# Shaping a nanobody against a Catonella flavin reductase-like protein

The target is a flavin reductase like domain-containing protein from Catonella, and the sequence used here may be just one domain of it. The site spans strands, loops and helices, mixing hydrophobic side chains with charged ones.

Target sequence: MLHSFQTYTNDILTINPFKINEEPALLTCGEEGHVNTMTISWGGMGVIWNKDVGFVFVRGSRYTKEFLDKYDTFSVTHFAPDKATGLMLKYIGSISGRNEDKINNAKFHVSYHNGTPYIDEGRDIVIMKKLSVTKINPEDFIDPTIDERFYGDKDYHYMYIGEVIQLMSR

The binder is a nanobody (VHH) that starts as: EVQLQASGGGLVQAGGSLRLSCAASRSSSSFLNMGWYRQAPGKQRELVASIAVTGVIDYPDSVKGRFAISRDNAENTVYLQMNSLKPEDTAVYYCNTDVFGNASFWGQGTQVTVSS

This is the structural model for those sequences.
Amino acid sequence: MLHSFQTYTNDILTINPFKINEEPALLTCGEEGHVNTMTISWGGMGVIWNKDVGFVFVRGSRYTKEFLDKYDTFSVTHFAPDKATGLMLKYIGSISGRNEDKINNAKFHVSYHNGTPYIDEGRDIVIMKKLSVTKINPEDFIDPTIDERFYGDKDYHYMYIGEVIQLMSR
Amino acid sequence: EVQLQASGGGLVQAGGSLRLSCAASRSSSSFLNMGWYRQAPGKQRELVASIAVTGVIDYPDSVKGRFAISRDNAENTVYLQMNSLKPEDTAVYYCNTDVFGNASFWGQGTQVTVSS
């Protein structure tokens, strides 16, 4: 007798990693008094080294990379889909934190979990401890169109893997 | 999937003008910054013009006053007007757009050749 697949409902899909391109998130890193955030549309979650982990991708040129290289923890803030939030995520994604206080200009507020900053207006917050960083090297592409399509300026992404140390939902 | 199509290249005499265009396959509501880069043989790809979603424009000194970028968000298109062309402007011209944070896309290039 064949068993049917069943769909779980109610709150089990508060974070869907396959939706991040359509429902972008905020990657936040720093400490009190020195916080940066950027909009991300790539990422994932999984298991490696017997730990629940998240993956984030940051180009070598981005201001956020300086923060990720300096601090031990970071957060990813996921939002309920709505139009006003989408406009603020577009704004944040269009500028560098070097140039503007974009968190305040977006009317967002920074909160902290054991010193790790996150954006308070989120629905789901993932707090992570950095475990590894790996540059995505062009010689490793099996599909050569990836380099042509995404890396014409040679500004390759770094993948940061973080252990999920706290999940918070409202 | 975002695809970019650059067009308008060709052969022109020094002092002449060309207008490049780059159309995107998706709505401009997803695009953040758009720009033009160029690459001559044996050279690194360099910025030629950029226009942010806010309307802020940037040019390197080598083209300032001669090139003008504009965008038409209704048509998902960015333009580069190139005037007073010089032989050193000869290159393959590429358009680029950013989409939601980390995502960035490059179009196929269009050849511009400026004869003396």
């Amino acid at each position: 007798m064949l068993h049917s697949f069943q769909t779980y409902t109610n709150d089990i899909l508060t974070i869907n990693p396959f939706k991040i391109n359509e429902e972008p998130a905020l990657l936040t890193c720093g400490e009190e008094g020195h916080v940066n955030t950027m909009t991300i549309s790539w990422g994932g979650m999984g298991v490696i080294w017997n730990k629940d982990v998240g993956f984030v991708f940051v180009r070598g040129s981005r201001y956020t990379k300086e923060f990720l290289d300096k601090y031990d923890t970071f957060s990813v803030t996921h939002f309920a889909p709505d139009k006003a939030t989408g406009l603020m995520l577009k704004y944040i994604g269009s500028i560098s934190g070097r140039n503007e206080d974009k968190i305040n200009n977006a009317k967002f507020h920074v909160s902290y979990h054991n010193g790790t900053p996150y954006i308070d207006e989120g629905r789901d917050i993932v707090i992570m401890k950095k475990l590894s960083v790996t540059k995505i090297n062009p010689e490793d592409f099996i599909d050569p169109t990836i380099d042509e399509r995404f890396y014409g300026d040679k500004d390759y992404h770094y993948m940061y893997i973080g252990e999920v140390i706290q999940l918070m939902s409202r | 999937e975002v695809q970019l199509q650059a067009s308008g290249g060709g052969l022109v005499q020094a002092g002449g003008s060309l207008r490049l265009s780059c159309a995107a396959s998706r709505s401009s509501s997803s695009f953040l910054n758009m720009g033009w880069y160029r690459q001559a043989p044996g050279k690194q790809r360099e910025l030629v013009a950029s226009i942010a979603v806010t309307g802020v424009i940037d040019y390197p000194d080598s083209v300032k006053g001669r090139f003008a970028i504009s965008r038409d968000n209704a048509e998902n298109t960015v333009y580069l007007q190139m005037n007073s062309l010089k032989p050193e402007d000869t290159a393959v011209y590429y358009c680029n757009t950013d989409v939601f944070g980390n995502a960035s896309f490059w179009g196929q290039g269009t050849q511009v050749t400026v004869s003396s």

Numbering runs sequentially along each chain, not by an antibody scheme. Every structure and every effect on binding described here is computed, not measured.

At the start, the binder's CDR3 loop lies against target P24, S41, W42, R59, R62 and H157, while CDR1 meets the helix bearing target K90, G93 and S94. Binder F105 and framework residues E1, V2 and W106 gather around target R149. Each candidate is made from the working design, the best so far, and compared with it. All mutations are in the binder.

## 1. What does V99→N + F100→T do?

Prediction: The candidate is less likely to bind, by the model. Beforehand, binder V99 only grazes target S41, while F100 rests on target P24 and makes a backbone hydrogen bond to S41. The mutant cannot be placed reliably. Losing hydrophobic surface in CDR3 is a plausible cause.

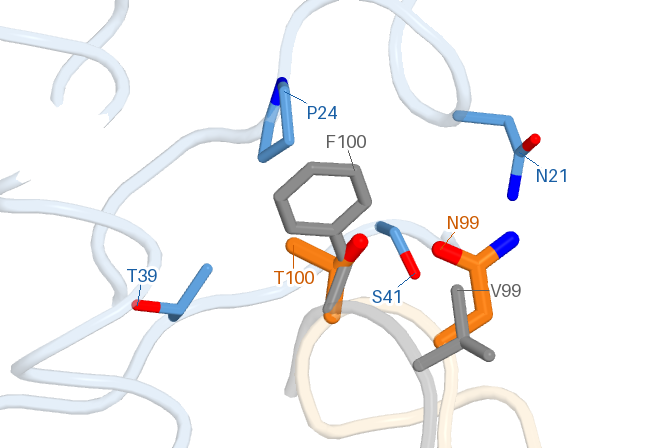
V99→N + F100→T near target N21, P24, T39 and S41, with old side chains in gray, new ones in orange and target residues in blue. In every panel, a dashed line is a polar contact in that particular model; a bond that most other predictions lack is treated as absent in the text.

## 2. How does S29→F + F31→G fare?

Prediction: The model finds binding less likely. In the working design, CDR1 meets target K90 through a backbone hydrogen bond from S29 and a light touch from F31. The pair shifts an aromatic ring along the loop and adds a flexible glycine, which may alter its shape. No dependable complex emerges.

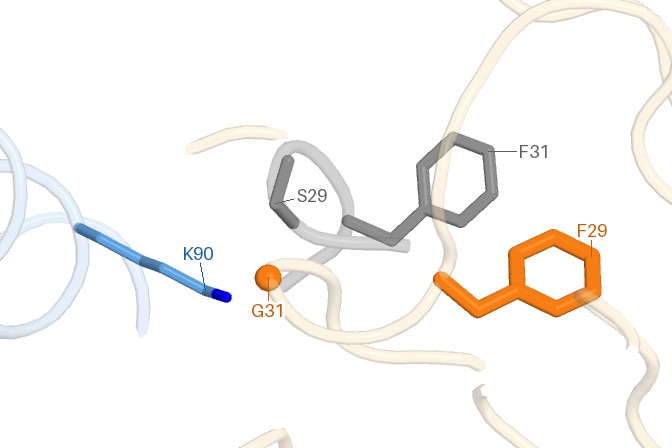
S29→F + F31→G beside target K90, with the variant laid onto the earlier design's pose.

## 3. What about S29→F + G101→E?

Prediction: This pair is less likely to bind, by the model. Binder S29 and G101 originally make backbone hydrogen bonds, to target K90 and R62 respectively. Larger side chains might disturb either, but the mutant's position is too uncertain to tell.

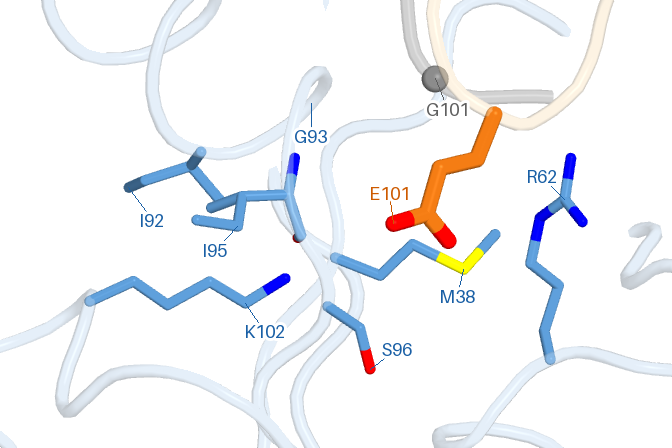
G101→E among target M38, R62, I92 and G93.

## 4. What happens with V99→S alone?

Prediction: Binding becomes less likely in the model, which finds no convincing arrangement for the mutant. Binder V99 hardly reaches target S41, so direct contacts do not explain the loss. Valine may instead support the shape of CDR3.

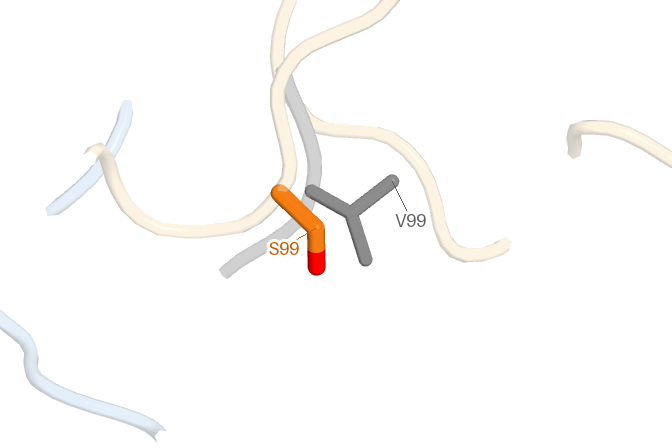
V99→S, with no target residue near enough to be drawn.

## 5. What follows from N102→Y + F105→D?

Prediction: The model rates the candidate less likely to bind. Binder N102 starts out hydrogen bonded to target F57, R59 and H157, and F105 lies against target R149 and F150. The new contacts are unresolved. Tyrosine may crowd the first spot, or aspartate may be a poor partner for the ring of target F150.

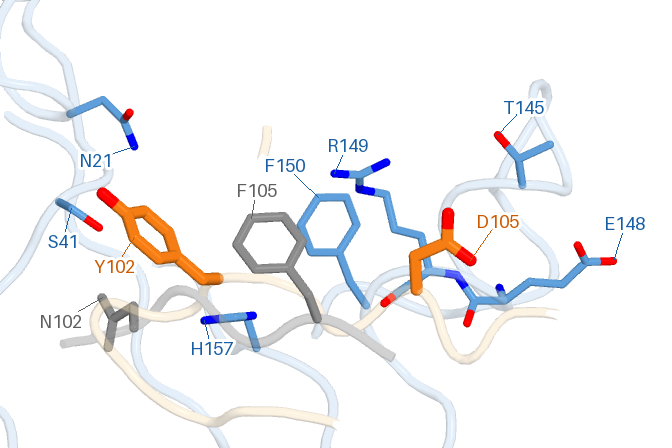
N102→Y + F105→D laid onto the earlier design's pose, near target S41, R149, F150 and H157.

## 6. How does L32→Y + G101→Y compare?

Prediction: It is less likely to bind, by the model. Binder L32 normally leans on target K90 and G93, and the G101 backbone bonds to target R62. Aromatic rings may be too bulky here, though there is no trustworthy structure to confirm that.

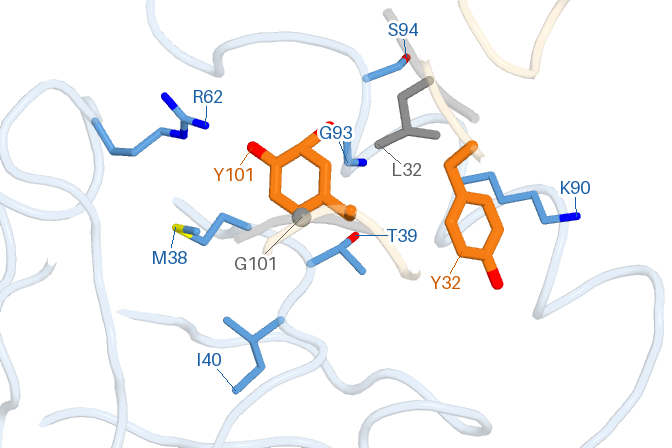
L32→Y + G101→Y with target M38, R62, K90, G93 and S94.

## 7. What is the effect of S29→R + F105→L?

Prediction: The modelled chance of binding is about the same, so the starting sequence remains the working design. Binder L105 packs against target R149 and F150 as phenylalanine does, suggesting that the ring is dispensable. Position 29 trades its backbone bond to target K90 for a faint touch on target N21 and E22. Elsewhere, binder E1 loses its packing with target R149, as does binder N102 with target H157.

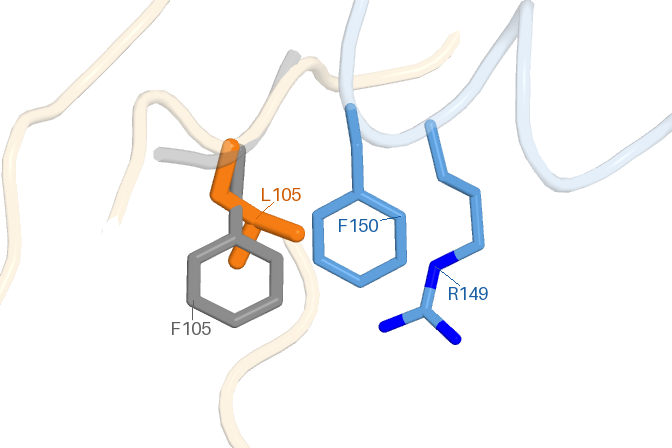
F105→L beside target R149 and F150.

## 8. What does S30→T + N102→D do?

Prediction: The candidate is more likely to bind, by the model, and becomes the working design. Binder S30 has no lasting contact, whereas T30, with its extra methyl group, rests against target K90. Binder D102 keeps the backbone hydrogen bonds to target R59 and H157, loses the bond to F57, and packs against M38 instead of H157. A negative charge may suit the nearby target R59 and R62, but neither mutation can be credited alone.

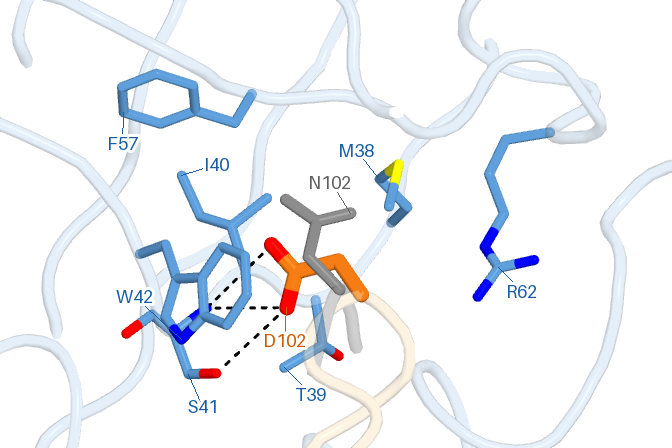
N102→D amid target M38, S41, W42, F57 and R62.

## 9. How does S29→R + F105→K fare?

Prediction: By the model, binding is far less likely. In the working design, S29 now has no stable partner and F105 sits against target F150. The mutant has no reliable placement. Added positive charge may be unwelcome near target K90 and R149, and lysine may replace hydrophobic packing poorly.

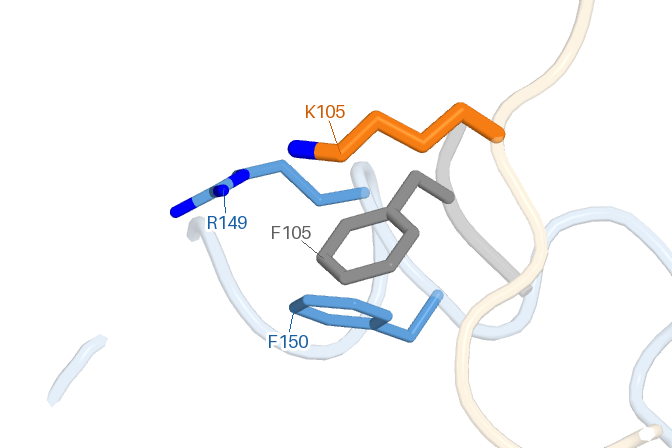
F105→K next to target R149 and F150.

## 10. What happens with S29→L alone?

Prediction: The mutation makes binding less likely in the model and leaves the complex ill defined. Since binder S29 holds no persistent contact in the working design, the contacts offer no explanation.

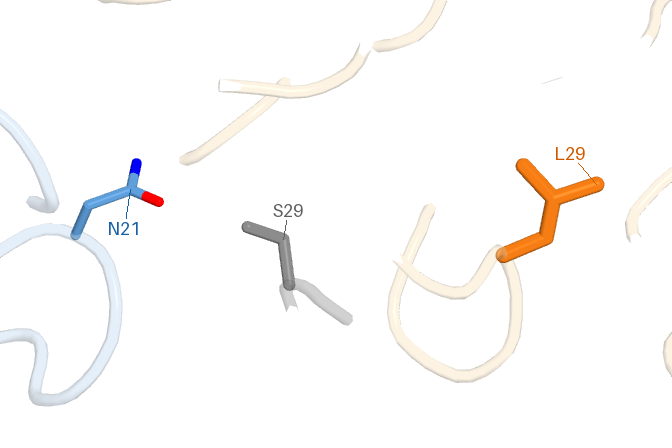
S29→L near target N21, with the variant overlaid on the earlier design's pose.

## 11. What about F31→I + A103→T?

Prediction: The model finds the candidate about as likely to bind, and it is not carried forward. Binder position 31 stays free of steady contact, and T103 lies against target W42 as alanine does. Nearby, binder F100 gains packing with target L89 and G101 gains hydrogen bonding to target S41, while D102 loses its backbone bond to target R59. These shifts may offset each other.

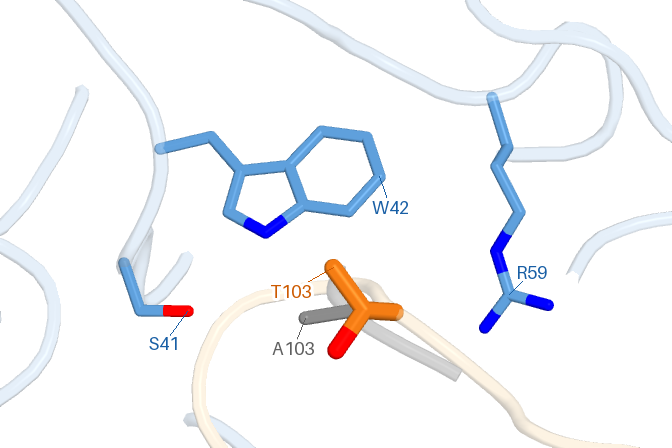
A103→T with target S41, W42 and R59.

## 12. What follows from F100→Y + D102→A?

Prediction: This candidate is less likely to bind, by the model. Binder F100 is nestled among target P24, T39, S41 and K90, while D102 touches target M38 and bonds through its backbone to target R59 and H157. With the mutant's geometry uncertain, either a poorly accommodated hydroxyl or the missing carboxylate could be responsible.

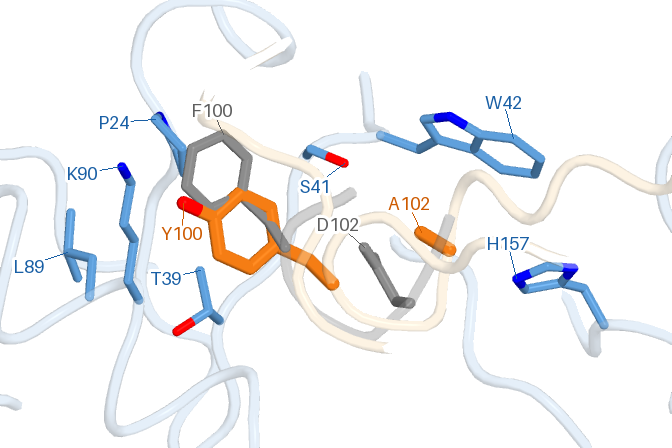
F100→Y + D102→A among target P24, T39, S41, K90 and H157.

## 13. How does L32→M + F100→H compare?

Prediction: The model judges it far less likely to bind and cannot settle on a complex. Both mutations replace packing residues: binder L32 against target K90 and G93, and binder F100 against target P24, T39, S41 and K90. Histidine may be too polar for that patch, though the more flexible methionine could contribute.

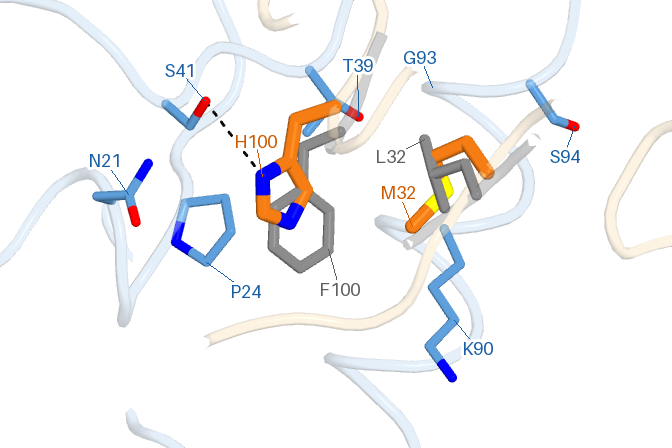
L32→M + F100→H with target P24, T39, S41, K90 and G93.

## 14. What is the effect of S29→Y + S104→A?

Prediction: Binding is less likely, according to the model. Binder S29 has no regular contact, S104 merely skims target R59, R149 and F150, and the mutant's contacts cannot be assigned. The cause is unclear, although the result echoes S29→L, another large side chain at that position.

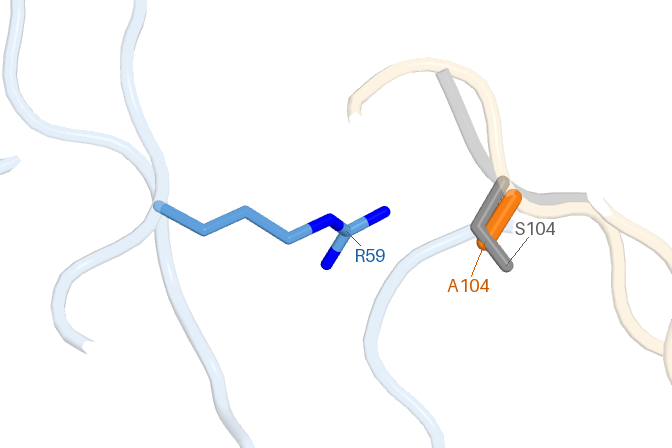
S104→A beside target R59.

## 15. What does S28→Q + G101→D do?

Prediction: The pair leaves the nanobody less likely to bind, by the model. Binder position 28 makes no steady contact either way. Binder D101 keeps the backbone bond to target R62 and adds packing against target M38 and G93. Its neighbor D102, however, leaves target M38 and R59 for S41 and W42. Adjacent aspartates may repel each other and rearrange the loop, so new contacts need not mean a better design.

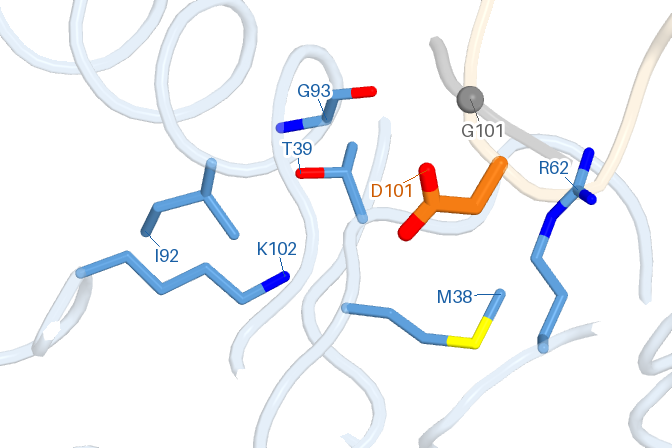
G101→D among target M38, T39, R62 and G93.

## 16. What happens with F100→L alone?

Prediction: The candidate is far more likely to bind, by the model, and takes over as the working design. Where binder F100 contacts target P24, T39, S41 and K90, L100 fits against T39, K90 and G93 and makes a backbone hydrogen bond to S41.

Around it, binder D98 gains a salt bridge to target R59, and binder G101 a backbone-to-backbone bond with target S41. Binder L32 moves from target K90 and G93 to S94, and binder D102 loses its backbone bond to target R59. Leucine is still hydrophobic but smaller, which may let CDR3 seat more closely on the target strand.

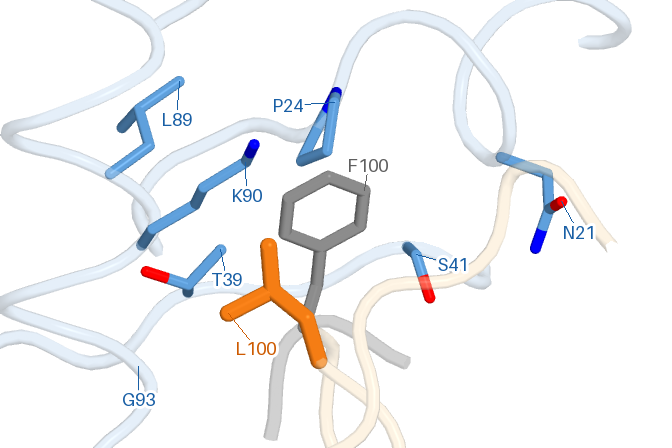
F100→L surrounded by target P24, T39, S41, K90 and G93.

## 17. How does F31→I + A103→T fare alongside L100?

Prediction: The model now finds binding more likely, and both mutations join the working design. Binder position 31 still has no lasting contact, T103 takes alanine's place against target W42, and binder F105 loses packing with target R149. These contacts do not explain the gain. The same pair is neutral in candidate 11, so its value appears to depend on the residue at position 100.

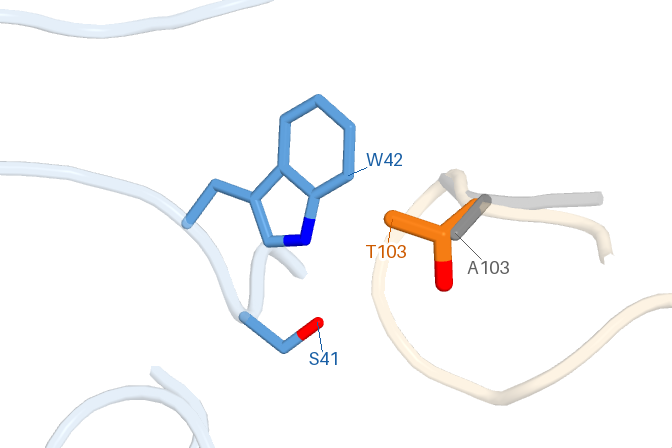
A103→T next to target S41 and W42.

## 18. What about T103→Q + F105→L?

Prediction: This candidate is more likely to bind, by the model, and is carried forward. Binder Q103 preserves threonine's packing against target W42 and adds a hydrogen bond to target S41, plausibly through its longer reach. Binder L105 replaces phenylalanine against target F150. The separate contributions of the two mutations are unknown.

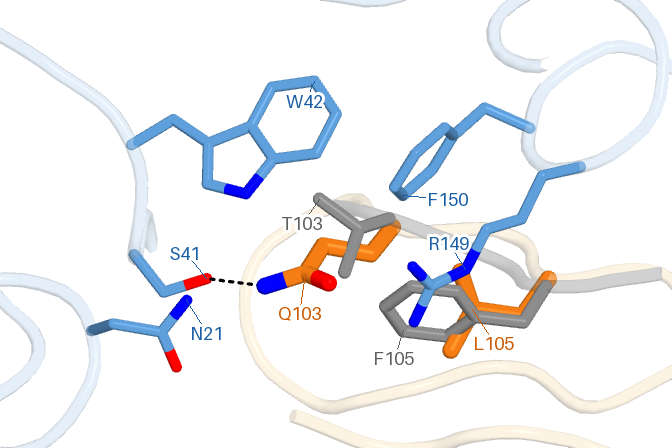
T103→Q + F105→L with target S41, W42, R149 and F150.

## The resulting design

Candidate 18 is the best overall, and the model rates it far more likely to bind than the start. It carries S30→T + F31→I + F100→L + N102→D + A103→Q + F105→L.

Final sequence: EVQLQASGGGLVQAGGSLRLSCAASRSSSTILNMGWYRQAPGKQRELVASIAVTGVIDYPDSVKGRFAISRDNAENTVYLQMNSLKPEDTAVYYCNTDVLGDQSLWGQGTQVTVSS

Its interface is predicted with confidence. In it, binder D102 forms salt bridges with target R59 and R62, and binder S29 hydrogen bonds to target N21.

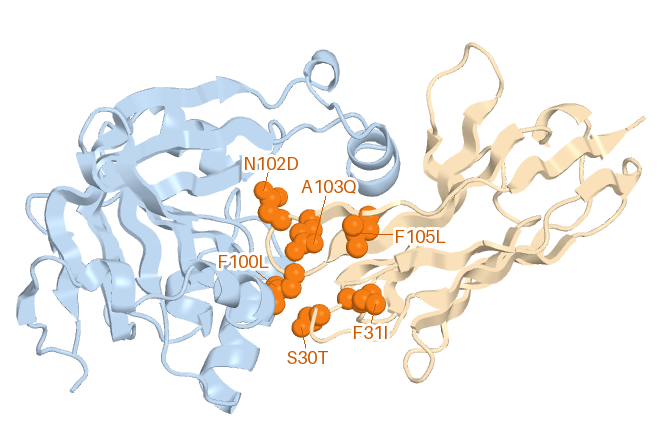
The whole final complex, with the target in pale blue, the binder in pale orange and side chains that differ from the start as orange spheres.

## What does this target want from a binder?

The predictions favor a CDR3 fitted along target M38 to W42. The clearest preference is for leucine over phenylalanine at binder position 100, against target T39, K90 and G93. The favored loop continues with glycine at 101, bonding through its backbone to target S41; aspartate at 102, pairing with target R59 and R62; and glutamine at 103, meeting target S41 and W42. A hydrophobic leucine or phenylalanine at 105 covers target F150. The evidence for positions 101 to 105 comes from paired mutations.

On the flanks, binder T30 and L32 rest on target K90. Binder framework residues E1, V2 and W106 hold target R149 in both the starting and final models, though no candidate tests them.

The predictions argue against serine at binder position 99 and leucine at 29, and no candidate with a larger residue at 29 comes out ahead. Less certainly, because the mutations come in pairs, they disfavor threonine, tyrosine or histidine at 100, replacing the glycine at 101, tyrosine or alanine at 102, and a charge of either sign at 105.